# Tuning a nanobody against a TfoX N-terminal domain protein

The target was a TfoX N-terminal domain-containing protein from an unclassified Phenylobacterium: MAWTKSPTSLVDLFELSLPDAPGLQRRKMFGYPVAFVNGHMCAGLFQDSAFARLPPALSAELVADHGARPFEPMPGRPMRAYLALPEEVVEDEARFADLLGAAYAFTAGLPPKPPKSTRSSPR

The starting binder was a 116-residue nanobody (VHH): QLQLVESGGGLVQAGGSMRLSCAASGTIELYFMGWHRQAPGKQRELVAKIMGSATDYDDSVKGRFTISRDNTKNTVYLQMNSLKVEDTAVYYCAAILLEDLENEYWGQGTQVTVSS

This is the structural model for those sequences.
């Protein structure tokens, strides 16, 4: 497995297509851009691909109409929560932005994750 | 919950070498593992990463740093050669489970100081 950087054009498109919305946090995970809302990852890039957490009906549509498959960063180990977005969908900038908006909205509706650790002071 | 403890940092002269270790509390085979560093006043940056046998490095450290892992000891290493003053930073070990990318695990960090 090679650690290929995401193309600059894809990174720029991803950053521009993310909604400007409450609670959205842009992060880097092992060098790849990712987006979180309320402690849950909603979308990201891995190598030359984009992935997103989408509502089941929209995921089924993308599978049926575009041949989308579960996101699989390691061969043989798919991540069921995320769909790898087909190249033709990502290349349609308006569609890509719509999908990232849907990913944000769906993920924002999940119960917030509690903080993993909290530094407390007895003061 | 996976715990990570870095060790091996300290003071070293420019041009010298140092090896950092990251001991994990459990099996690391299915994790993306990496080393990040944060210099004073700068953002934390990825230095090196490893998954299975595949490795990658930031351009600033290519040819000087080597990441490796020993799955039987649940330990990741960073061998740092030809150290420069600009390598001065707190070095952090990080891990992400392939099955659950939402959970990043971080060590507390180890200071590396390179003096001229």
């Amino acid at each position: 497995m090679a650690w290929t950087k995401s193309p600059t054009s894809l990174v720029d498109l991803f950053e521009l297509s993310l909604p400007d919305a409450p609670g959205l946090q842009r992060r880097k995970m092992f060098g790849y851009p990712v987006a979180f809302v309320n402690g849950h990852m909603c979308a990201g890039l891995f190598q030359d691909s984009a992935f997103a957490r989408l509502p089941p009906a929209l995921s089924a549509e993308l599978v049926a109409d575009h041949g989308a498959r579960p996101f699989e960063p390691m061969p043989g180990r798919p991540m069921r929560a995320y769909l790898a977005l087909p190249e033709e969908v990502v290349e349609d900038e308006a569609r890509f932005a719509d999908l990232l908006g849907a990913a944000y909205a769906f993920t924002a509706g999940l119960p917030p994750k509690p903080p993993k650790s909290t530094r407390s002071s007895p003061r | 919950q996976l715990q990570l403890v870095e060790s091996g940092g300290g003071l070293v002269q420019a041009g010298g070498s140092m090896r950092l270790s990251c001991a994990a509390s459990g099996t690391i085979e299915l994790y993306f593992m990496g080393w990040h560093r944060q210099a004073p006043g700068k953002q934390r940056e990825l230095v090196a990463k490893i998954m299975g046998s595949a490795t990658d490095y930031d351009d600033s450290v290519k040819g000087r740093f080597t990441i490796s892992r020993d799955n039987t000891k649940n330990t990741v290493y960073l061998q740092m050669n030809s150290l420069k003053v600009e390598d001065t930073a707190v070095y952090y070990c990080a891990a992400i489970l392939l099955e659950d990318l939402e959970n990043e695990y971080w060590g507390q960090g180890t200071q590396v100081t390179v003096s001229s």

Numbering runs sequentially along each chain, with no antibody scheme. All structures and outcomes here were computationally predicted and judged at the binding interface, not measured.

The site offered a hydrophobic surface around target W3, M29 and F30, which the binder covered with F32 from CDR1, framework L46, K49 and M51 from CDR2, and I96 from CDR3. A target loop carrying M74 and R77 met binder L30, L98 and E99. In a more polar patch, binder E102 formed salt bridges with target R53 and K113.

## Mutant 1: T55→N and A94→T

With T55→N and A94→T applied, predicted binding was maintained. Binder position 55 only grazed target W3 with either side chain. Threonine at 94 reached target F30 more fully than alanine had, but binder E102 lost a hydrogen bond to target H40, and binder E104 left target M29. These changes may have offset each other. The start remained the best design so far.

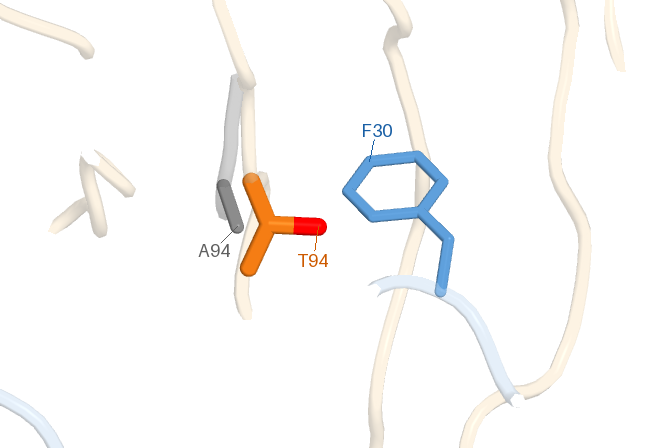
A94→T beside target F30, with the old side chain in gray, the new one in orange and the target in blue. These views use one predicted model apiece and draw its polar contacts as dashes; the text goes by what most predictions agree on, which may be fewer bonds.

## Mutant 2: L30→F

The L30→F substitution was about neutral for predicted affinity. In CDR1, leucine had rested against target R77, and the larger ring reached target M74 as well. Binder E102 again lost its hydrogen bond to target H40. The extra hydrophobic contact brought no net benefit, and the mutation was not kept.

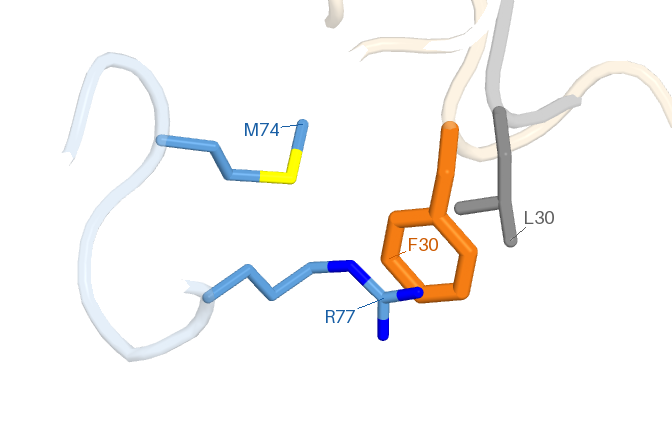
L30→F with target M74 and R77.

## Mutant 3: L30→Y and D56→R

In the modelling, L30→Y with D56→R appeared to compromise binding. The complex could not be placed reliably, so the new contacts were unknown. Binder L30 had touched target R77, and binder D56 had lain against target W3. Reversing a charge with a longer side chain could have disturbed CDR2, but this pair alone could not show which mutation was responsible. Both were dropped.

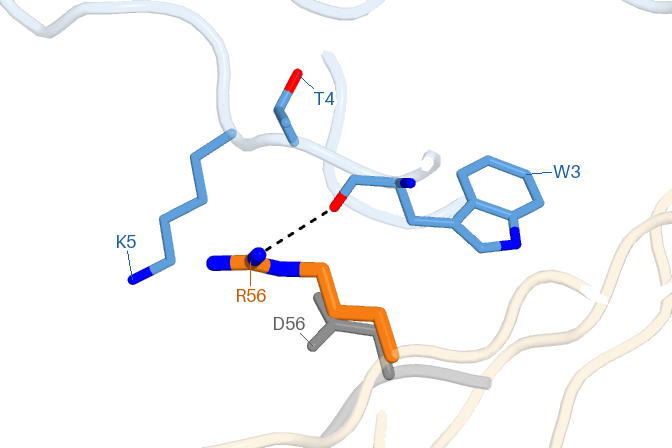
D56→R with target W3, T4 and K5.

## Mutant 4: N103→E

Compared with the best design so far, the N103→E mutant was predicted to bind about the same. An acid near target K113 might have made a salt bridge, but glutamate, like asparagine, only brushed that lysine. Opposite charges generally gain little unless they sit close together, and binder N103 stayed.

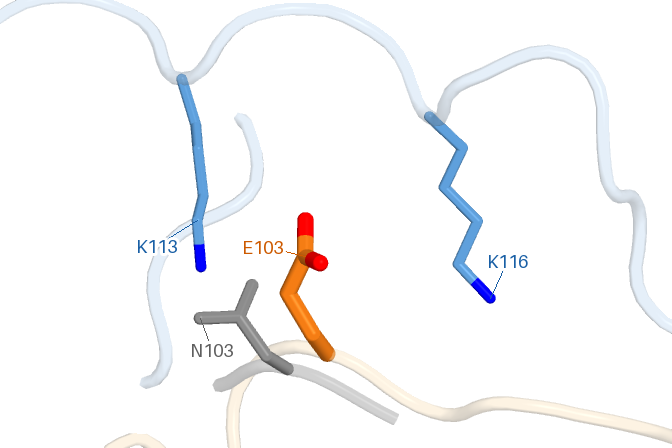
N103→E with target K113 and K116.

## Mutant 5: G34→L

The takeaway for G34→L was that predicted binding deteriorated. Binder G34 had made marginal contact with target F30, and the mutant gave no dependable binding geometry. Glycine often occupies places with no room for a side chain, so leucine may have crowded the target's ring or its own neighbours. Glycine was retained.

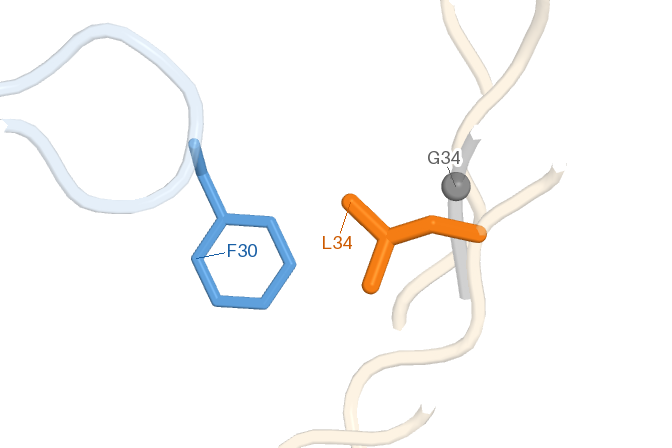
G34→L with target F30.

## Mutant 6: A54→S

The A54→S mutant was expected to bind about as well as the best design so far. Serine traded alanine's packing against target M1 for a hydrogen bond to that residue's backbone, while its own backbone still bonded to target W3. Elsewhere, the backbone of binder W106 gained a hydrogen bond to target S120, and binder E102 lost its bond to target H40. The exchange looked even and was not adopted.

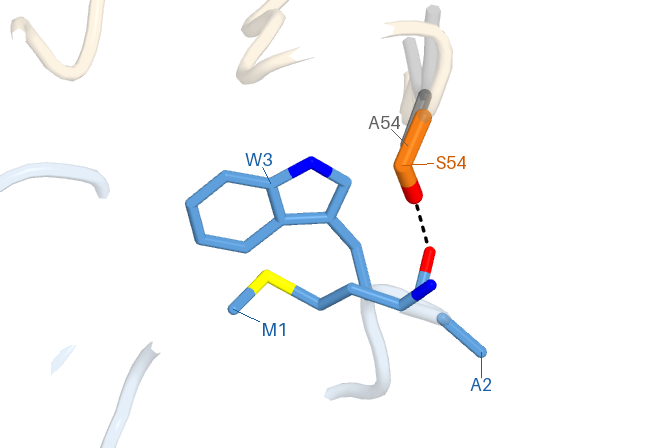
A54→S with target M1, A2 and W3.

## Mutant 7: I96→M

With I96→M applied, modelled binding was essentially unchanged. Methionine covered target M29 and F30 as isoleucine had, suggesting that another hydrophobic shape could do the job. Binder L98 picked up target P73, while binder E102 lost its hydrogen bond to target H40. Isoleucine stayed.

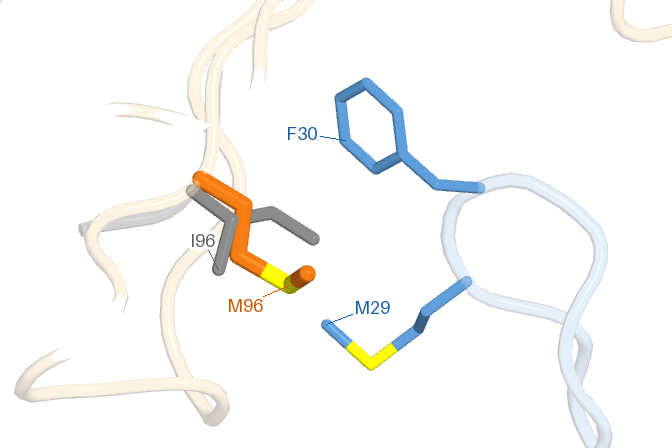
I96→M with target M29 and F30.

## Mutant 8: L30→I and I50→A

Together, L30→I and I50→A were neutral for computed affinity. Isoleucine at 30 preserved the contact with target R77, and position 50 hardly met target W3 before or after. Binder A54 settled against that tryptophan, and binder E102 lost its bond to target H40. Neither mutated side chain changed its role at the interface, and neither was carried forward.

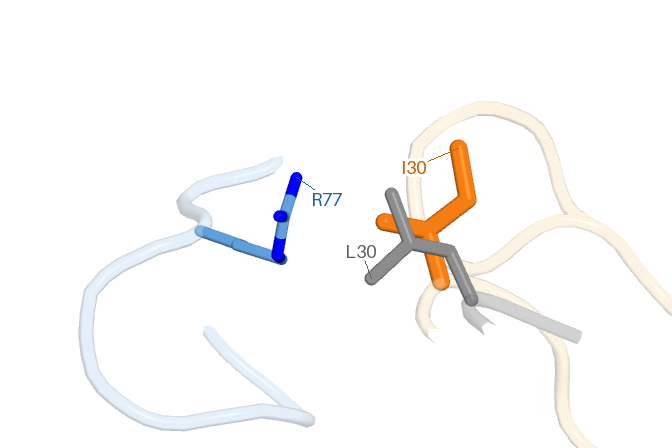
L30→I with target R77.

## Mutant 9: L30→Y and T55→L

In the predictions, L30→Y with T55→L appeared to be neutral. Tyrosine added target M74 to the existing contact with R77. Leucine at 55 skimmed target M1 and A2 as well as W3, and binder A54 gained packing against W3. Tyrosine's being tolerated here suggested that D56→R had been the likelier problem in mutant 3, though it was never tested alone. The start was still the best design so far.

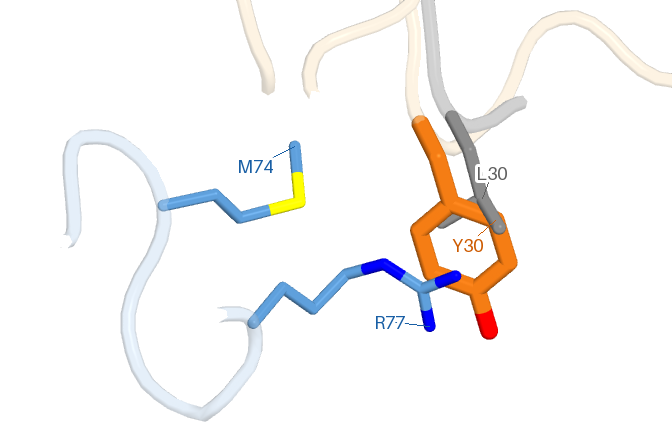
L30→Y with target M74 and R77.

## Mutant 10: F32→I and E99→S

Against the best design so far, the mutant with F32→I and E99→S was predicted to bind far more tightly. Isoleucine at 32 kept the contacts with target W3 and F30 but let go of M1. Serine at 99 gave up glutamate's salt bridge to target R77 and instead nestled against target M74 and R77.

The surrounding interface shifted too. Binder H36 gained target F30, binder L98 gained target F46, and binder L30 moved from target R77 to M74, while binder M51 lost target M1 and M74. Smaller side chains may have let the hydrophobic surfaces seat better, even at the cost of a salt bridge. Neither mutation could be credited separately, and both were carried forward in the new best design so far.

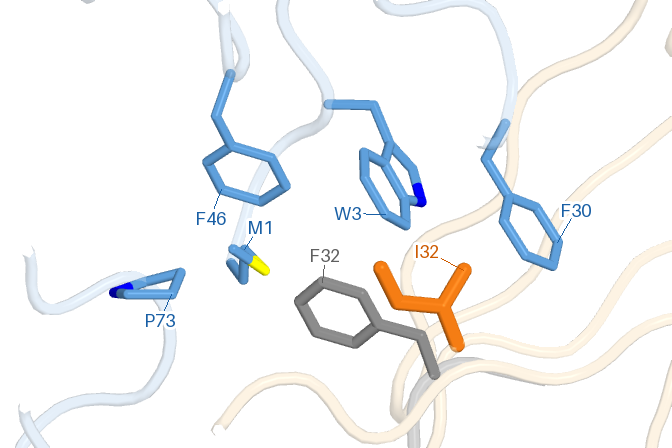
F32→I with target M1, W3, F30, F46 and P73.

## Mutant 11: I96→E

For I96→E, the upshot was a large drop in predicted binding. Isoleucine had lain against target M29 and F30, and no trustworthy arrangement emerged with glutamate. Burying a carboxylate against nonpolar groups strips away its water without supplying a partner, which would explain why methionine had been tolerated here and glutamate was not. The mutation was discarded.

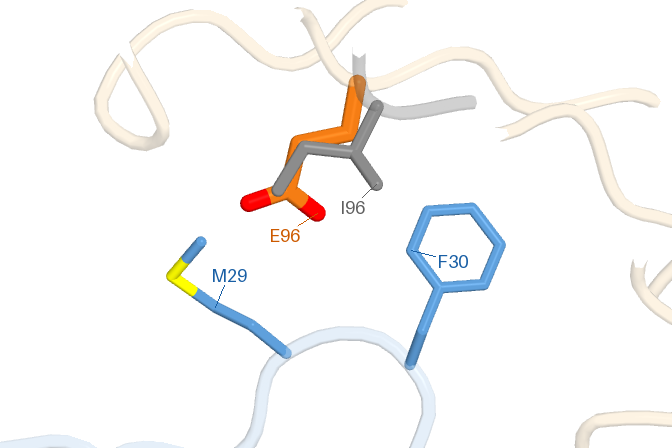
I96→E with target M29 and F30.

## Mutant 12: E102→D

The E102→D mutant was expected to bind less tightly than the best design so far. Aspartate preserved the salt bridges to target R53 and K113 and the hydrogen bonds to target Y82 and the M41 backbone. Its packing, however, moved from target M41 to K113. Binder L98 also lost target P73 and binder S99 lost target R77, although binder M51 regained target M1. The shorter acid may have pulled CDR3 out of position to reach the same partners, and glutamate stayed.

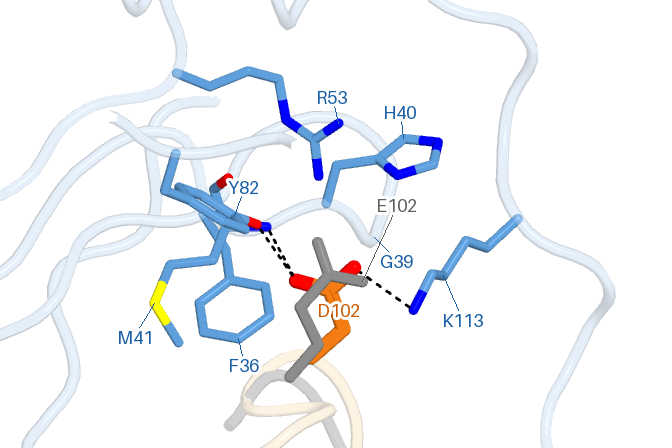
E102→D with target residues including M41, R53, Y82 and K113.

## Mutant 13: K49→M

With K49→M applied, predicted binding was reduced. Methionine lay against target W3 and F30 much as lysine had, but could not donate the hydrogen bond to the target F30 backbone. A new contact between binder E104 and target M29 did not make up the difference. Lysine seemed to be useful for both its hydrocarbon stem and its polar tip, and it was retained.

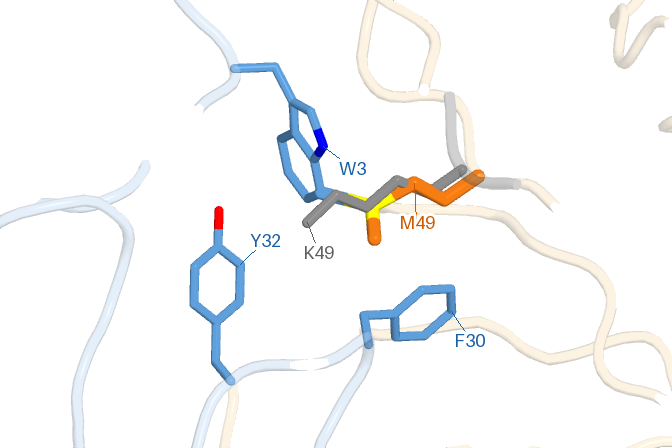
K49→M with target W3, F30 and Y32.

## Mutant 14: M33→L and L98→F

The M33→L and L98→F pair sharply reduced computed affinity. Position 33 remained at the fringe of target F30. Binder L98 had fitted among target F46, P73 and M74, whereas phenylalanine held only M74. Binder H36 and A94 both lost target F30, and binder S99 lost target R77, although binder L30 gained R77 and binder E102 gained target H40.

A rigid ring may have fitted poorly where leucine sat, but an effect of M33→L on the nanobody's own structure could not be excluded. Both were dropped.

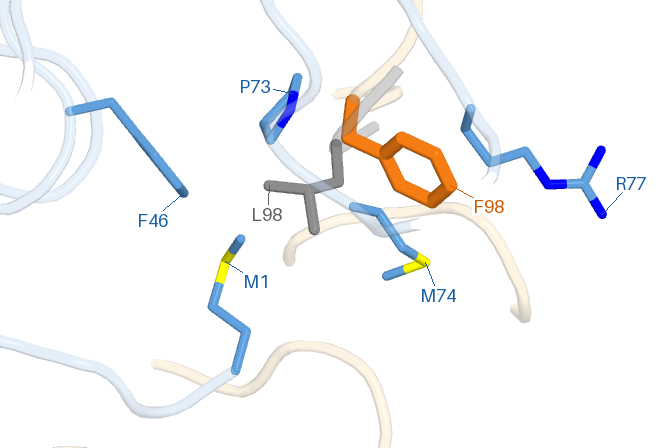
L98→F with target M1, F46, P73, M74 and R77.

## Mutant 15: D100→M and E102→L

As modelled, D100→M with E102→L appeared to compromise binding severely, and no reliable complex was obtained. Binder D100 had only grazed target M79, whereas binder E102 had made salt bridges to target R53 and K113 and hydrogen bonds to target Y82 and the M41 backbone. A leucine side chain can supply none of those, making E102→L the likelier cause, though it was not isolated. Neither mutation was kept.

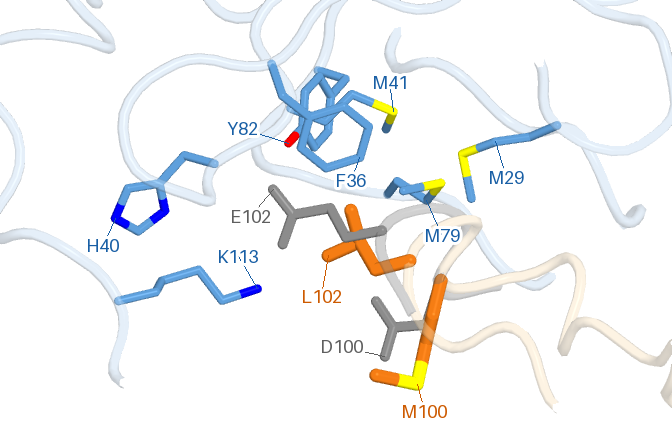
E102→L and D100→M with target residues including M41, M79, Y82 and K113.

## Mutant 16: L30→F

Set against the best design so far, which now carried I32 and S99, the L30→F mutant was predicted to bind more tightly. Both leucine and phenylalanine contacted target M74, but binder I32 now also reached target F46, and binder A54 reached target A2.

The same mutation had been neutral in the starting design, where binder L30 faced target R77. Aromatic rings pair well with methionine, so the earlier shift toward target M74 may have given the ring a better setting. This became the best design so far.

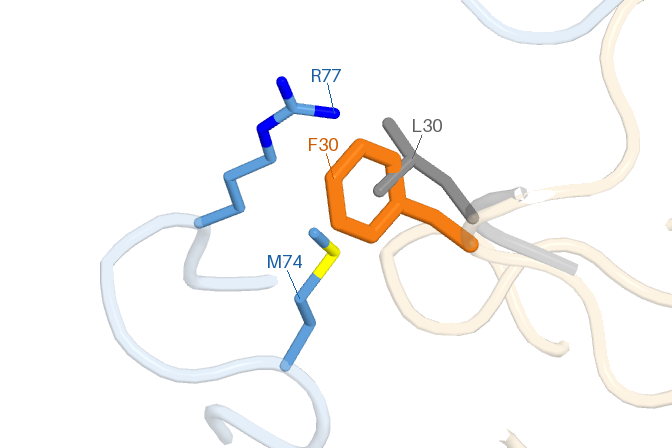
L30→F beside target M74 and R77.

## Mutant 17: I96→V

The takeaway for I96→V was that predicted binding improved. Valine, one carbon smaller, kept target F30 but lost M29, and binder E102 lost its hydrogen bond to the target M41 backbone. Those losses did not explain the gain. A compact hydrophobe may have eased crowding, but that is only an inference. Valine was carried forward.

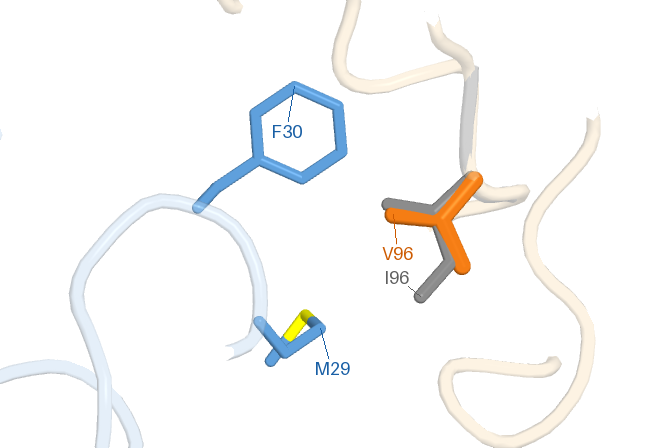
I96→V with target M29 and F30.

## Mutant 18: D100→E

The D100→E mutant was expected to bind less tightly than the best design so far. Both acids made only glancing contact with target M79, so the contacts offered no explanation. Aspartate may have suited the shape of the CDR3 loop better, and it stayed.

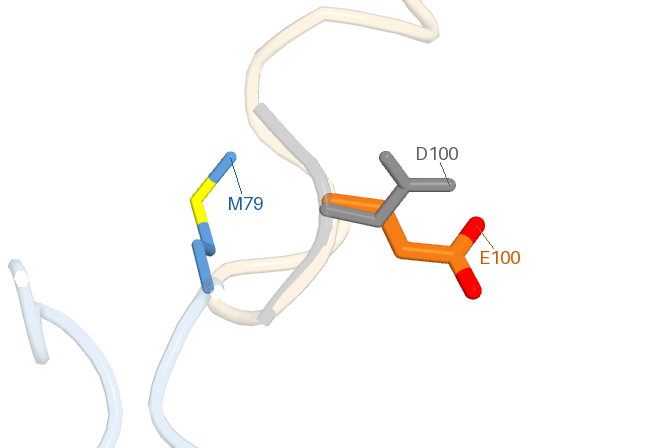
D100→E with target M79.

## The overall best design

The best design was mutant 17, which combined L30→F, F32→I, I96→V and E99→S and was predicted to bind far better than the start.

Its sequence was: QLQLVESGGGLVQAGGSMRLSCAASGTIEFYIMGWHRQAPGKQRELVAKIMGSATDYDDSVKGRFTISRDNTKNTVYLQMNSLKVEDTAVYYCAAVLLSDLENEYWGQGTQVTVSS

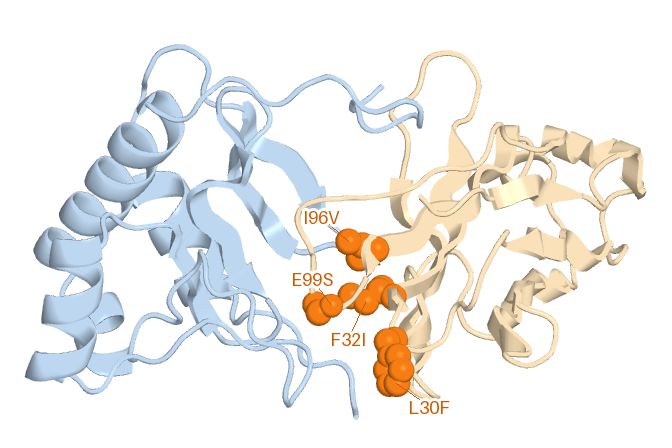
The whole final complex, with the target in pale blue, the binder in pale orange and the side chains that differ from the start as orange spheres.

## What this target wants from a binder

The predictions favored modestly sized hydrophobic side chains around the target's aromatics: binder I32 against target W3, F30 and F46, binder V96 against target F30, and binder L98 against target F46 and M74. Near target M74, they favored a small serine at binder position 99, tested only alongside I32, and phenylalanine at binder position 30 once that pair was present.

The favored polar anchors were binder K49, hydrogen-bonded to the target F30 backbone, and binder E102, reaching target R53, Y82 and K113. Even similar-looking replacements, methionine and aspartate respectively, lowered predicted binding.

On the binder, the models argued against an acid at 96, bulk at 34 and a longer acid at 100. With less certainty, because they came in pairs, they also disfavored arginine at 56, phenylalanine at 98 and leucine at 102. The changes tried at binder positions 50, 54, 55 and 103 made little predicted difference.